# A helical minibinder against a polyhydroxyalkanoic acid system protein

A phenylalanine in a loop near the very end of the target chain marked one edge of this site, the last in a cluster of aromatic side chains. From there, a largely hydrophobic surface extended across helices and strands. The target was a polyhydroxyalkanoic acid system family protein from Candidatus Accumulibacter, and the binder had 92 residues. All structures here were modeled, so every effect on binding is a prediction rather than a measurement.

Target sequence: MSDIIIRRQHGKSLAEARASAEHMASELNEEFDLSYHWDGDVMRFKRPGVAGDLSVDDQQVALNIRLGFLLFALKPTIEREIHRFFDENFPS

Starting binder: EKSRKRRLKRIKRKLRKLYRRLFRLIVREILKRYKHNKSPEEILELFREAKEVLEILLIMLMHIIHLAISQEEERERERRRRRRRRRKRRRQ

This is the structural model for those sequences.
């Protein structure tokens, strides 16, 4: 099984980054009916057929989405498009 | 703030375009790989799984984007504070 992993530095304390993630998850739960819970510093999302998490530490936020076996071949295409999107909108 | 809201709205629009492009690419790949091996019912289930993956991806990317914008704003505030401190020392 293959994961899509995206990491970004956040420039905040761990507590501030976690609070920001919680605030946004609460807003998006209202818009998209997305269930989540915290397991330590990891926010976990569940839907049938897909699992994902958002982990936060004192330097980075990391998104991890697990792909089912049949979709794993599409991982490079998905990762390339996401990285292109971030490079275009958030150049370092 | 109006400027931040406009930037988020523009980025949300670009995320929606990314979602549509990825979904089209994934549908094409599913058909190419599985059209001759899988029943129509199985193919439709793969489309549903892909849609769920992309919806979760979109939501998680919005979290990361919101943090990135906050980081840019904090860096700008820090640069302004450093300029003020340097000007104050030169006057003394």

The binder's first helix lay along the target from Leu70 to Asn89. Its second helix reached the strands and that terminal phenylalanine, target Phe90. Each variant was built on and compared with the template, meaning the best design up to that point. Mutations always refer to the binder.

## The hydrophobic center

With Leu22→Lys + Val53→Ala + Glu55→Phe, affinity was predicted to fall, and the template was kept. Binder Leu22 had rested on target Ile78 and Glu81, Val53 on target Val50 and Leu67, and Glu55 had paired with target Arg47. No reliable complex emerged. Placing a charge against Ile78 may have been costly, but the three effects could not be separated.

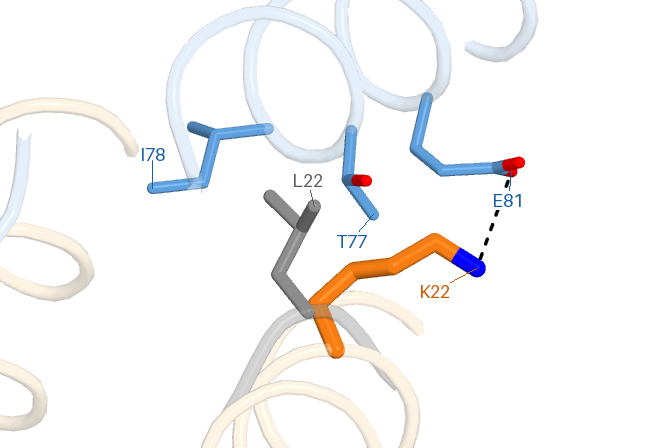
Leu22→Lys is shown near target Thr77, Ile78 and Glu81, with the old side chain gray, the new one orange and target residues blue. The close-ups each come from a single predicted structure, whose polar contacts are dashed; a bond that most other predictions lack is treated as absent in the text.

Carrying Leu15→Phe + Leu57→Ile + Met60→Arg, the binder was expected to bind worse than the template, which stayed. Binder Leu15 had touched target Phe85, Leu57 target Ile65 and Ile82, and Met60 a patch including target Phe45, Leu63 and Ile65. The binding mode became uncertain. Arginine was a plausible cause, since nonpolar neighbors offer little compensation for burying a charge.

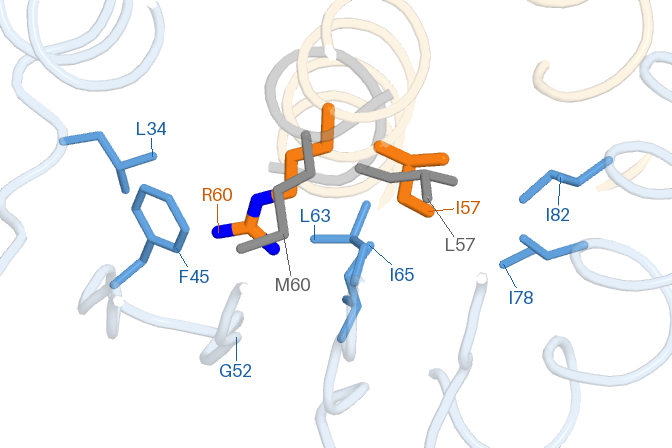
Met60→Arg and Leu57→Ile are shown with target Phe45, Leu63, Ile65 and Ile82.

His63→Phe helped predicted binding and became the template. The histidine had sat against target Met24, Ala25, Phe45 and Leu54; phenylalanine kept Met24 and Leu54 and reached Ala21. A ring without polar nitrogens probably suited these greasy surroundings better. Binder Arg7 and Gln71 also gained hydrogen bonds to the target backbone, while Tyr34 lost one.

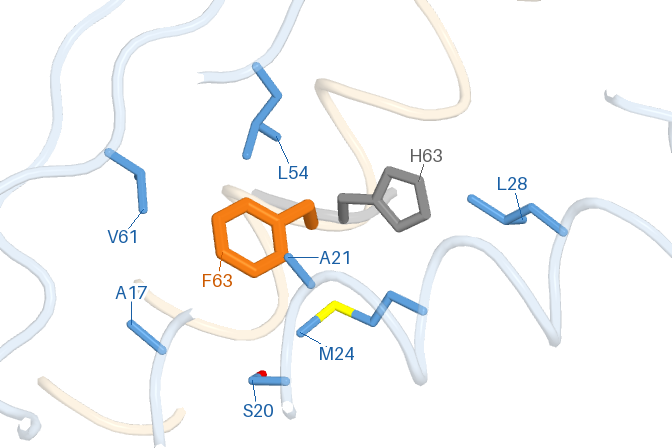
His63→Phe is shown among target Ala21, Met24 and Leu54.

With Arg33→Lys + Ile56→Val, computed affinity held steady, and neither was adopted. Binder Arg33 had only grazed target Ala73, and lysine made no lasting contact. Valine kept isoleucine's contact with target Val50 and added Phe45 and Ile65, suggesting that either branched hydrophobe could serve.

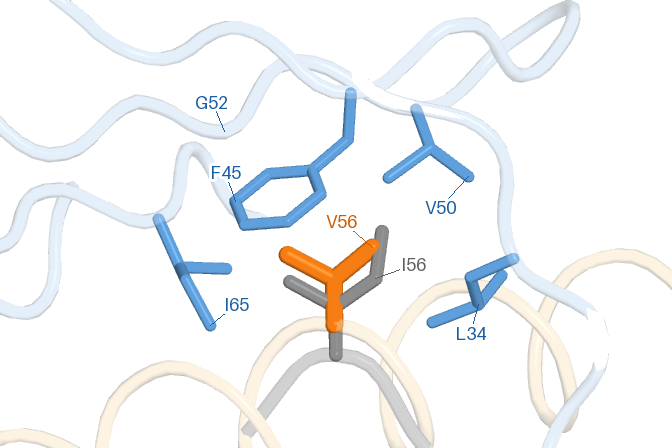
Ile56→Val is shown beside target Phe45, Val50 and Ile65.

## The edge around target His10 and Phe90

Carrying Arg21→Lys + Leu25→Ser + Leu67→Asp, the binder was modeled as weaker than the template and was set aside. Lys21 preserved the salt bridge to target Glu81, and Ser25 gave up a marginal contact with target Thr77. Asp67 exchanged leucine's packing on target His10 and Val61 for salt bridges to target Arg8 and Lys12. Binder Glu55 also lost its pairing with target Arg47. The new charge pairs may not have repaid the lost packing.

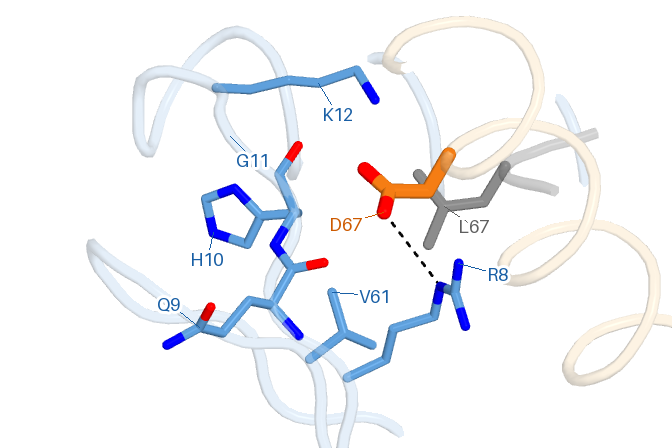
Leu67→Asp is shown with target Arg8, His10, Lys12 and Val61.

Phe63→Tyr + Leu67→Tyr + Gln71→Asn hurt predicted binding, leaving the template unchanged. Tyr63 retained phenylalanine's partners and added target Val61, but brought a hydroxyl into a nonpolar setting. Tyr67 left target His10 and Val61 for Lys12 and Ser20, and Asn71 moved a backbone hydrogen bond from target Gln9 to His10. Either tyrosine could have been responsible.

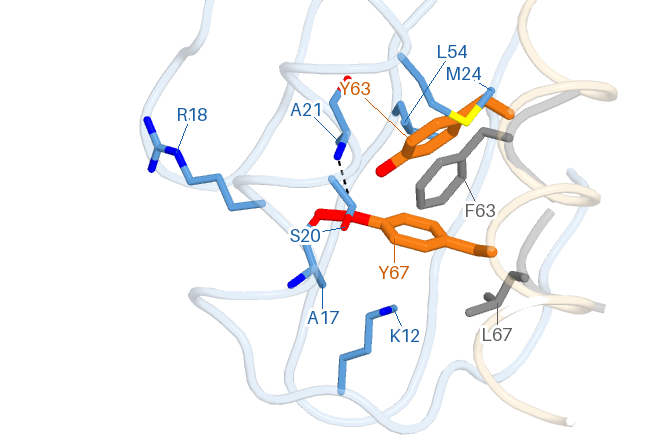
Phe63→Tyr and Leu67→Tyr are shown near target Lys12, Ser20, Ala21, Met24 and Leu54.

With Ala68→Ser, affinity was expected to stay about the same, and alanine was retained. Both residues lay against target Phe90, so this spot apparently tolerated a small polar side chain.

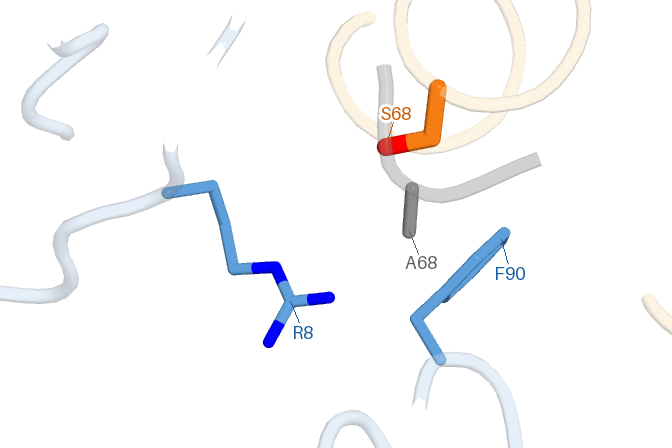
Ala68→Ser is shown beside target Arg8 and Phe90.

## The surface from target Leu70 to Phe86

Carrying Ile26→Ala + Glu29→Trp, the binder was predicted to bind better and became the template. Both original residues had touched target Leu74. Alanine now only brushed Leu71 and Leu74, while tryptophan covered Ala73 and Leu74, and binder Ile30 and Glu49 gained contact with target Leu70. A broad ring probably suited this patch better than a carboxylate, with alanine perhaps making room.

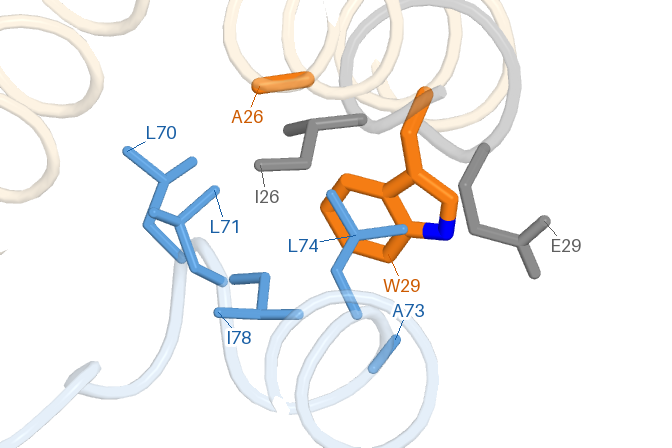
Glu29→Trp and Ile26→Ala are shown with target Leu70, Leu71, Ala73 and Leu74.

Trp29→Val + Ala50→Trp weakened modeled binding and was dropped. Val29 kept target Leu74 but lost Ala73, while Trp50 extended alanine's contact with target Leu71 to Leu74 and Ile78. Binder Ile30 and Glu49 left target Leu70, and Val53 left Leu71, so the relocated bulk may have displaced its neighbors.

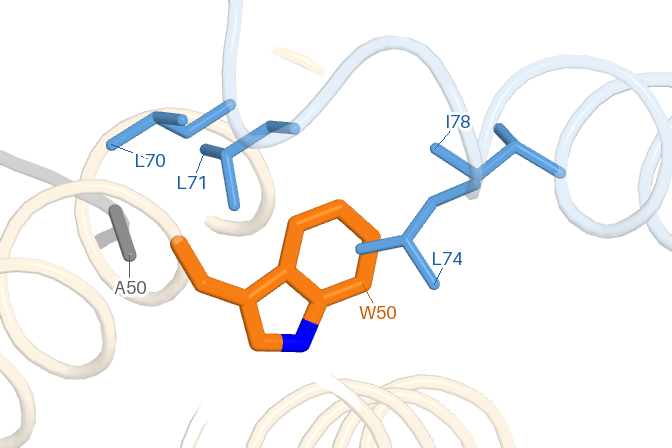
Ala50→Trp is shown against target Leu71, Leu74 and Ile78.

With Leu57→Lys + Leu61→Gln, predicted affinity fell sharply, and the template stood. Both binder leucines had packed against target Ile82, and Leu61 also against Phe86. The variant had no dependable bound arrangement, consistent with charged and polar groups disrupting a hydrophobic core.

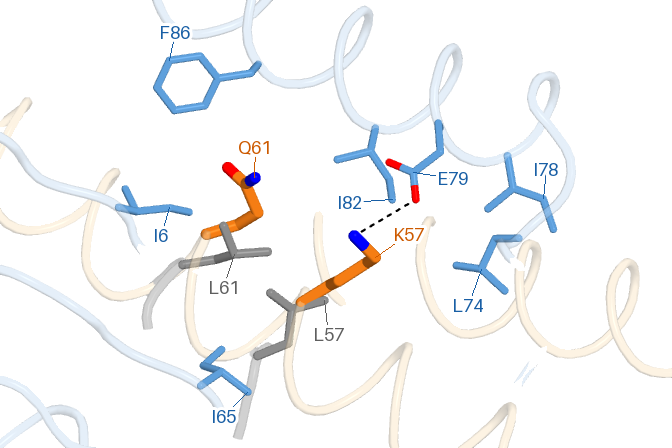
Leu57→Lys and Leu61→Gln are shown near target Ile82 and Phe86.

## The strands and their margins

Carrying Lys12→Asn + Ile64→Tyr + Ser70→Gln, the binder was expected to bind less well and was not kept. Tyr64 retained isoleucine's contacts with target Ile6, Arg8, Leu63 and Phe86 and hydrogen-bonded to the backbone of target Arg7 and Arg8. However, Asn12 lost a salt bridge to target Glu27, and Gln70 lost a hydrogen bond to target Lys12. Binder Arg7 also left target Asn89 and Phe90. These losses, or crowding by tyrosine, may have outweighed the new bonds.

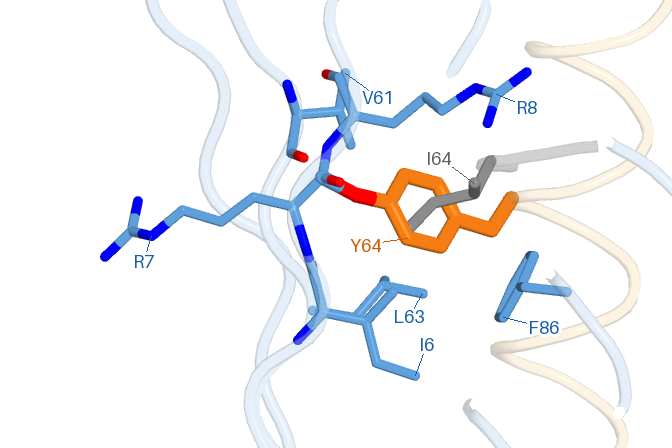
Ile64→Tyr is shown among target Ile6, Arg7, Arg8, Leu63 and Phe86.

Leu22→Tyr + Leu58→Ile + Met60→Gln hurt predicted binding severely and was discarded. Binder Leu22 had contacted target Ile78 and Glu81, Leu58 target Phe32, and Met60 the strand surface around target Leu63 and Ile65. No convincing complex remained. As with arginine earlier, polarity at position 60 was a suspect, though the larger ring at 22 could also have interfered.

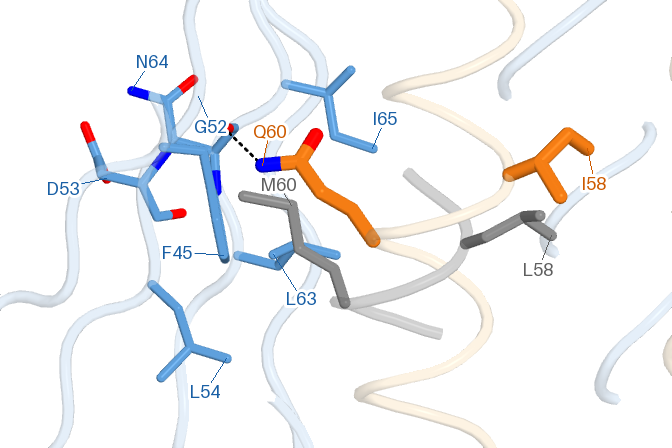
Met60→Gln and Leu58→Ile are shown with target Phe45, Leu63 and Ile65.

With Ala50→Ser + Glu55→Asp, computed affinity was essentially unchanged, so the template remained. Serine loosened alanine's contact with target Leu71. Binder Glu55 had no stable partner in this template, and aspartate found none either.

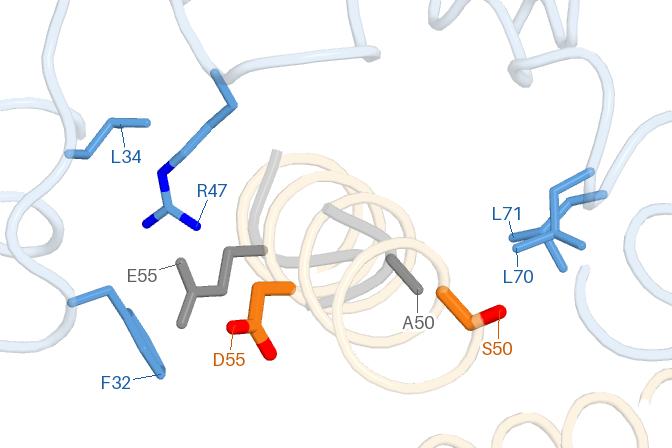
Ala50→Ser and Glu55→Asp are shown with target Phe32, Arg47, Leu70 and Leu71.

Carrying Val53→Ile + Leu67→Phe, the binder was modeled as stronger and became the template. Ile53 kept target Leu67 and Leu71 but lost Val50 and Ile65. Phe67 held on to target His10 and Val61, unlike the earlier aspartate and tyrosine, and spread onto Lys12, Ala17, Ser20 and Ala21. That wider coverage plausibly contributed, as might a new hydrogen bond from binder His66 to target Ser20.

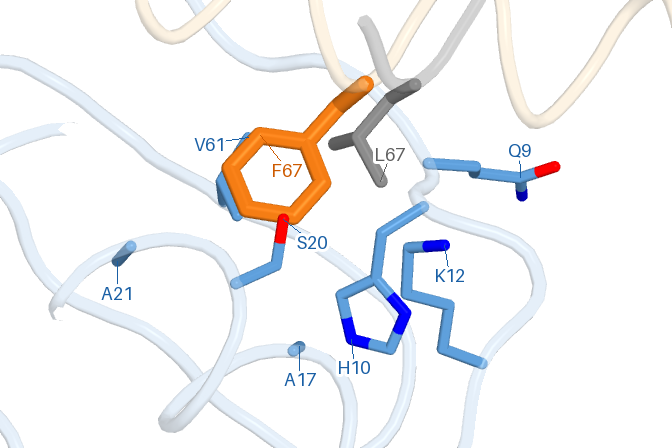
Leu67→Phe is shown with target His10, Lys12, Ala17, Ser20, Ala21 and Val61.

Ile11→Leu + Ile64→Val improved predicted binding, and both were carried forward. Leu11 stayed on target Asn89 and Phe90 but left Phe85. Val64 kept target Arg8, Leu63 and Phe86 and added Ile6. A compact residue may have seated more easily there, although contacts were also lost elsewhere and did not clearly explain the gain.

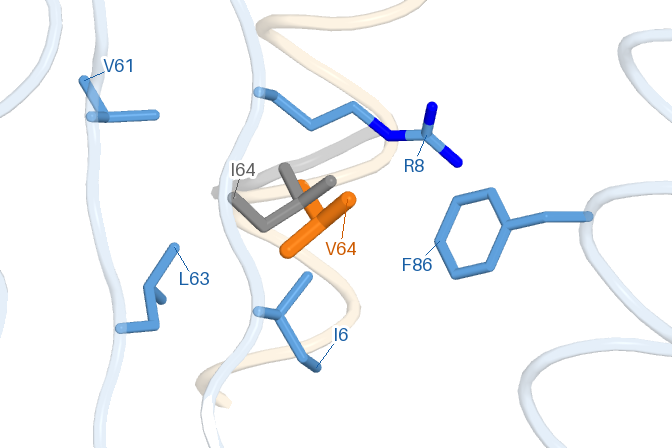
Ile64→Val is shown among target Ile6, Arg8, Leu63 and Phe86.

## The target's last helix and the adjoining core

With Arg21→Tyr, affinity was expected to hold steady, and arginine stayed. Tyrosine replaced the salt bridge to target Glu81 with simple packing on the same residue, suggesting that the charge pair was dispensable.

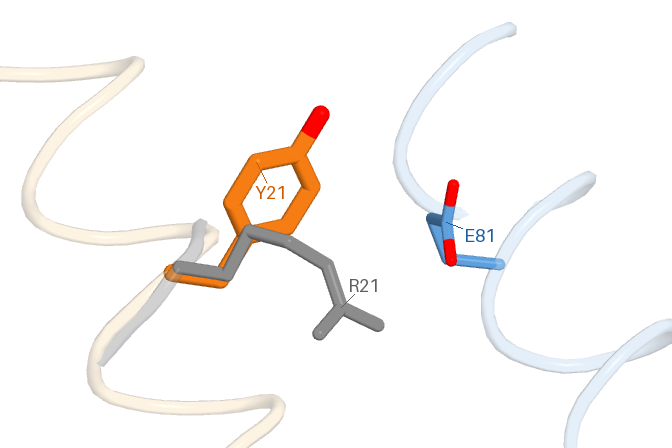
Arg21→Tyr is shown beside target Glu81.

Carrying Met60→Ile + Phe67→Glu + Gln71→Tyr, the binder was predicted to bind better than the template and replaced it. Ile60 kept target Phe45, Leu63 and Ile65, trading Gly52, Asp53 and Asn64 for the hydrophobic Met24 and Leu28. Glu67 gave up target Ala17, Ser20 and Ala21 but formed a salt bridge to Lys12 while still touching His10 and Val61, which the shorter aspartate had not managed. Tyr71 preserved a hydrogen bond to target Gln9 and added packing on His10. Any of the three could have contributed.

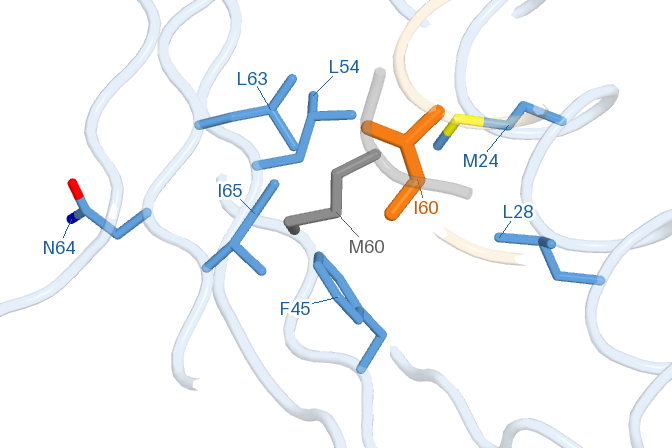
Met60→Ile is shown among target Met24, Leu28, Phe45, Leu63 and Ile65.

Leu22→Glu + Ile65→Leu + Glu74→Pro greatly weakened modeled binding and was rejected. Binder Leu22 had lain on target Ile78 and Glu81, Ile65 on target Phe85, Phe86 and Phe90, and Glu74 on target Gly11. The complex could not be placed with confidence. Glutamate might have repelled Glu81, proline might have bent the helix, and leucine might have fitted the aromatic cluster poorly.

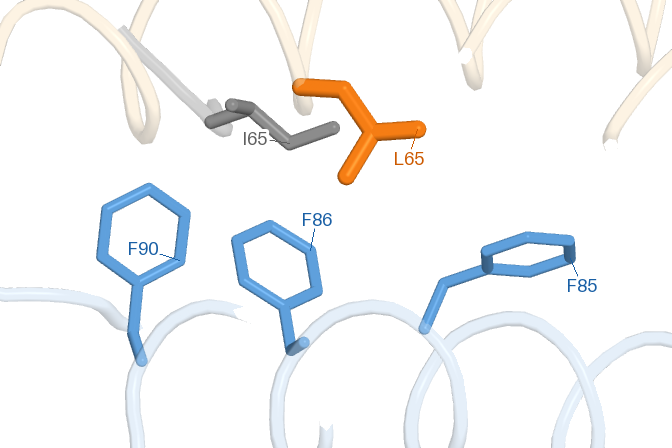
Ile65→Leu is shown against target Phe85, Phe86 and Phe90.

With Leu61→Val + Ala68→His, predicted affinity fell, and the template was retained. Val61 still touched target Ile82 and Phe86. His68 kept target Phe90, reached Arg8 and hydrogen-bonded to the Gln9 backbone. Yet binder Ile59, Ile60 and Phe63 lost target Glu27, Ile65 and Val61, respectively, hinting that the size changes had shifted the helix.

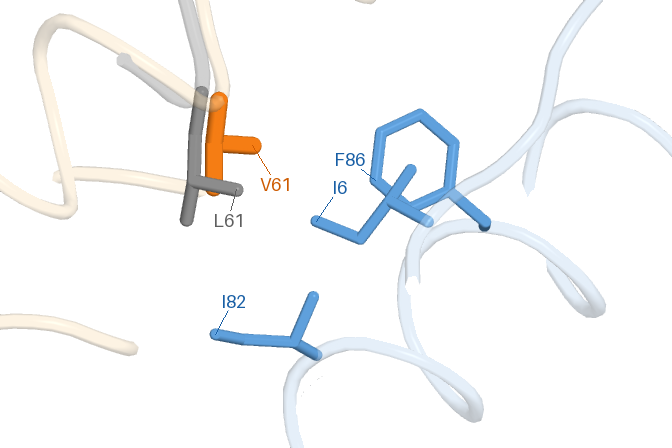
Leu61→Val is shown with target Ile6, Ile82 and Phe86.

## What the target wants

The best design combined Ile11→Leu + Ile26→Ala + Glu29→Trp + Val53→Ile + Met60→Ile + His63→Phe + Ile64→Val + Leu67→Glu + Gln71→Tyr. It was predicted to bind far better than the starting design, with a confidently modeled interface.

Final binder: EKSRKRRLKRLKRKLRKLYRRLFRLAVRWILKRYKHNKSPEEILELFREAKEILEILLIILMFVIHEAISYEEERERERRRRRRRRRKRRRQ

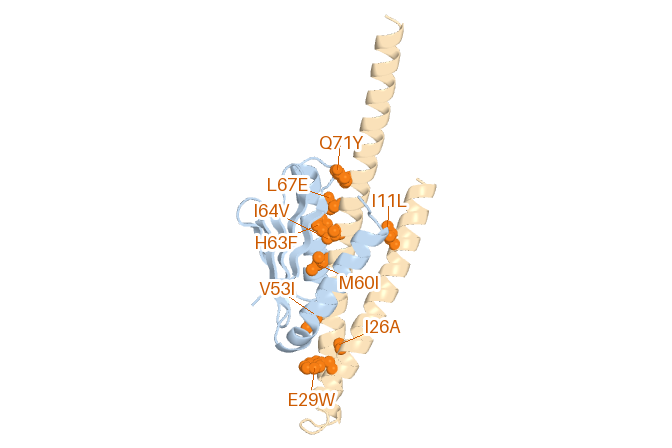
The whole final complex is shown with the target pale blue, the binder pale orange and side chains that differ from the start as orange spheres.

The predictions favored a hydrophobic face on the binder's second helix. That meant leucines at 57 and 61 against target Ile82, isoleucine at 60 by target Phe45 and Leu63, a compact valine at 64 by target Phe86, and isoleucine at 65 in the aromatic cluster. Phenylalanine at 63, against target Met24 and Leu54, was the only gain traced to a single mutation. On the first helix, the models favored leucine at 22 on target Ile78 and tryptophan at 29 paired with alanine at 26.

At the rim, binder position 67 did well with either phenylalanine or glutamate, both of which kept contact with target His10 and Val61. Small residues sufficed at 50 and 68, and position 21 did not need its charge.

The predictions argued against charged or polar residues at 22, 57, 60 and 61, and against added bulk at 50, 64 and 68, although those warnings all came from combined mutations. New hydrogen bonds and salt bridges were not enough in variants that gave up existing packing around the core or rim.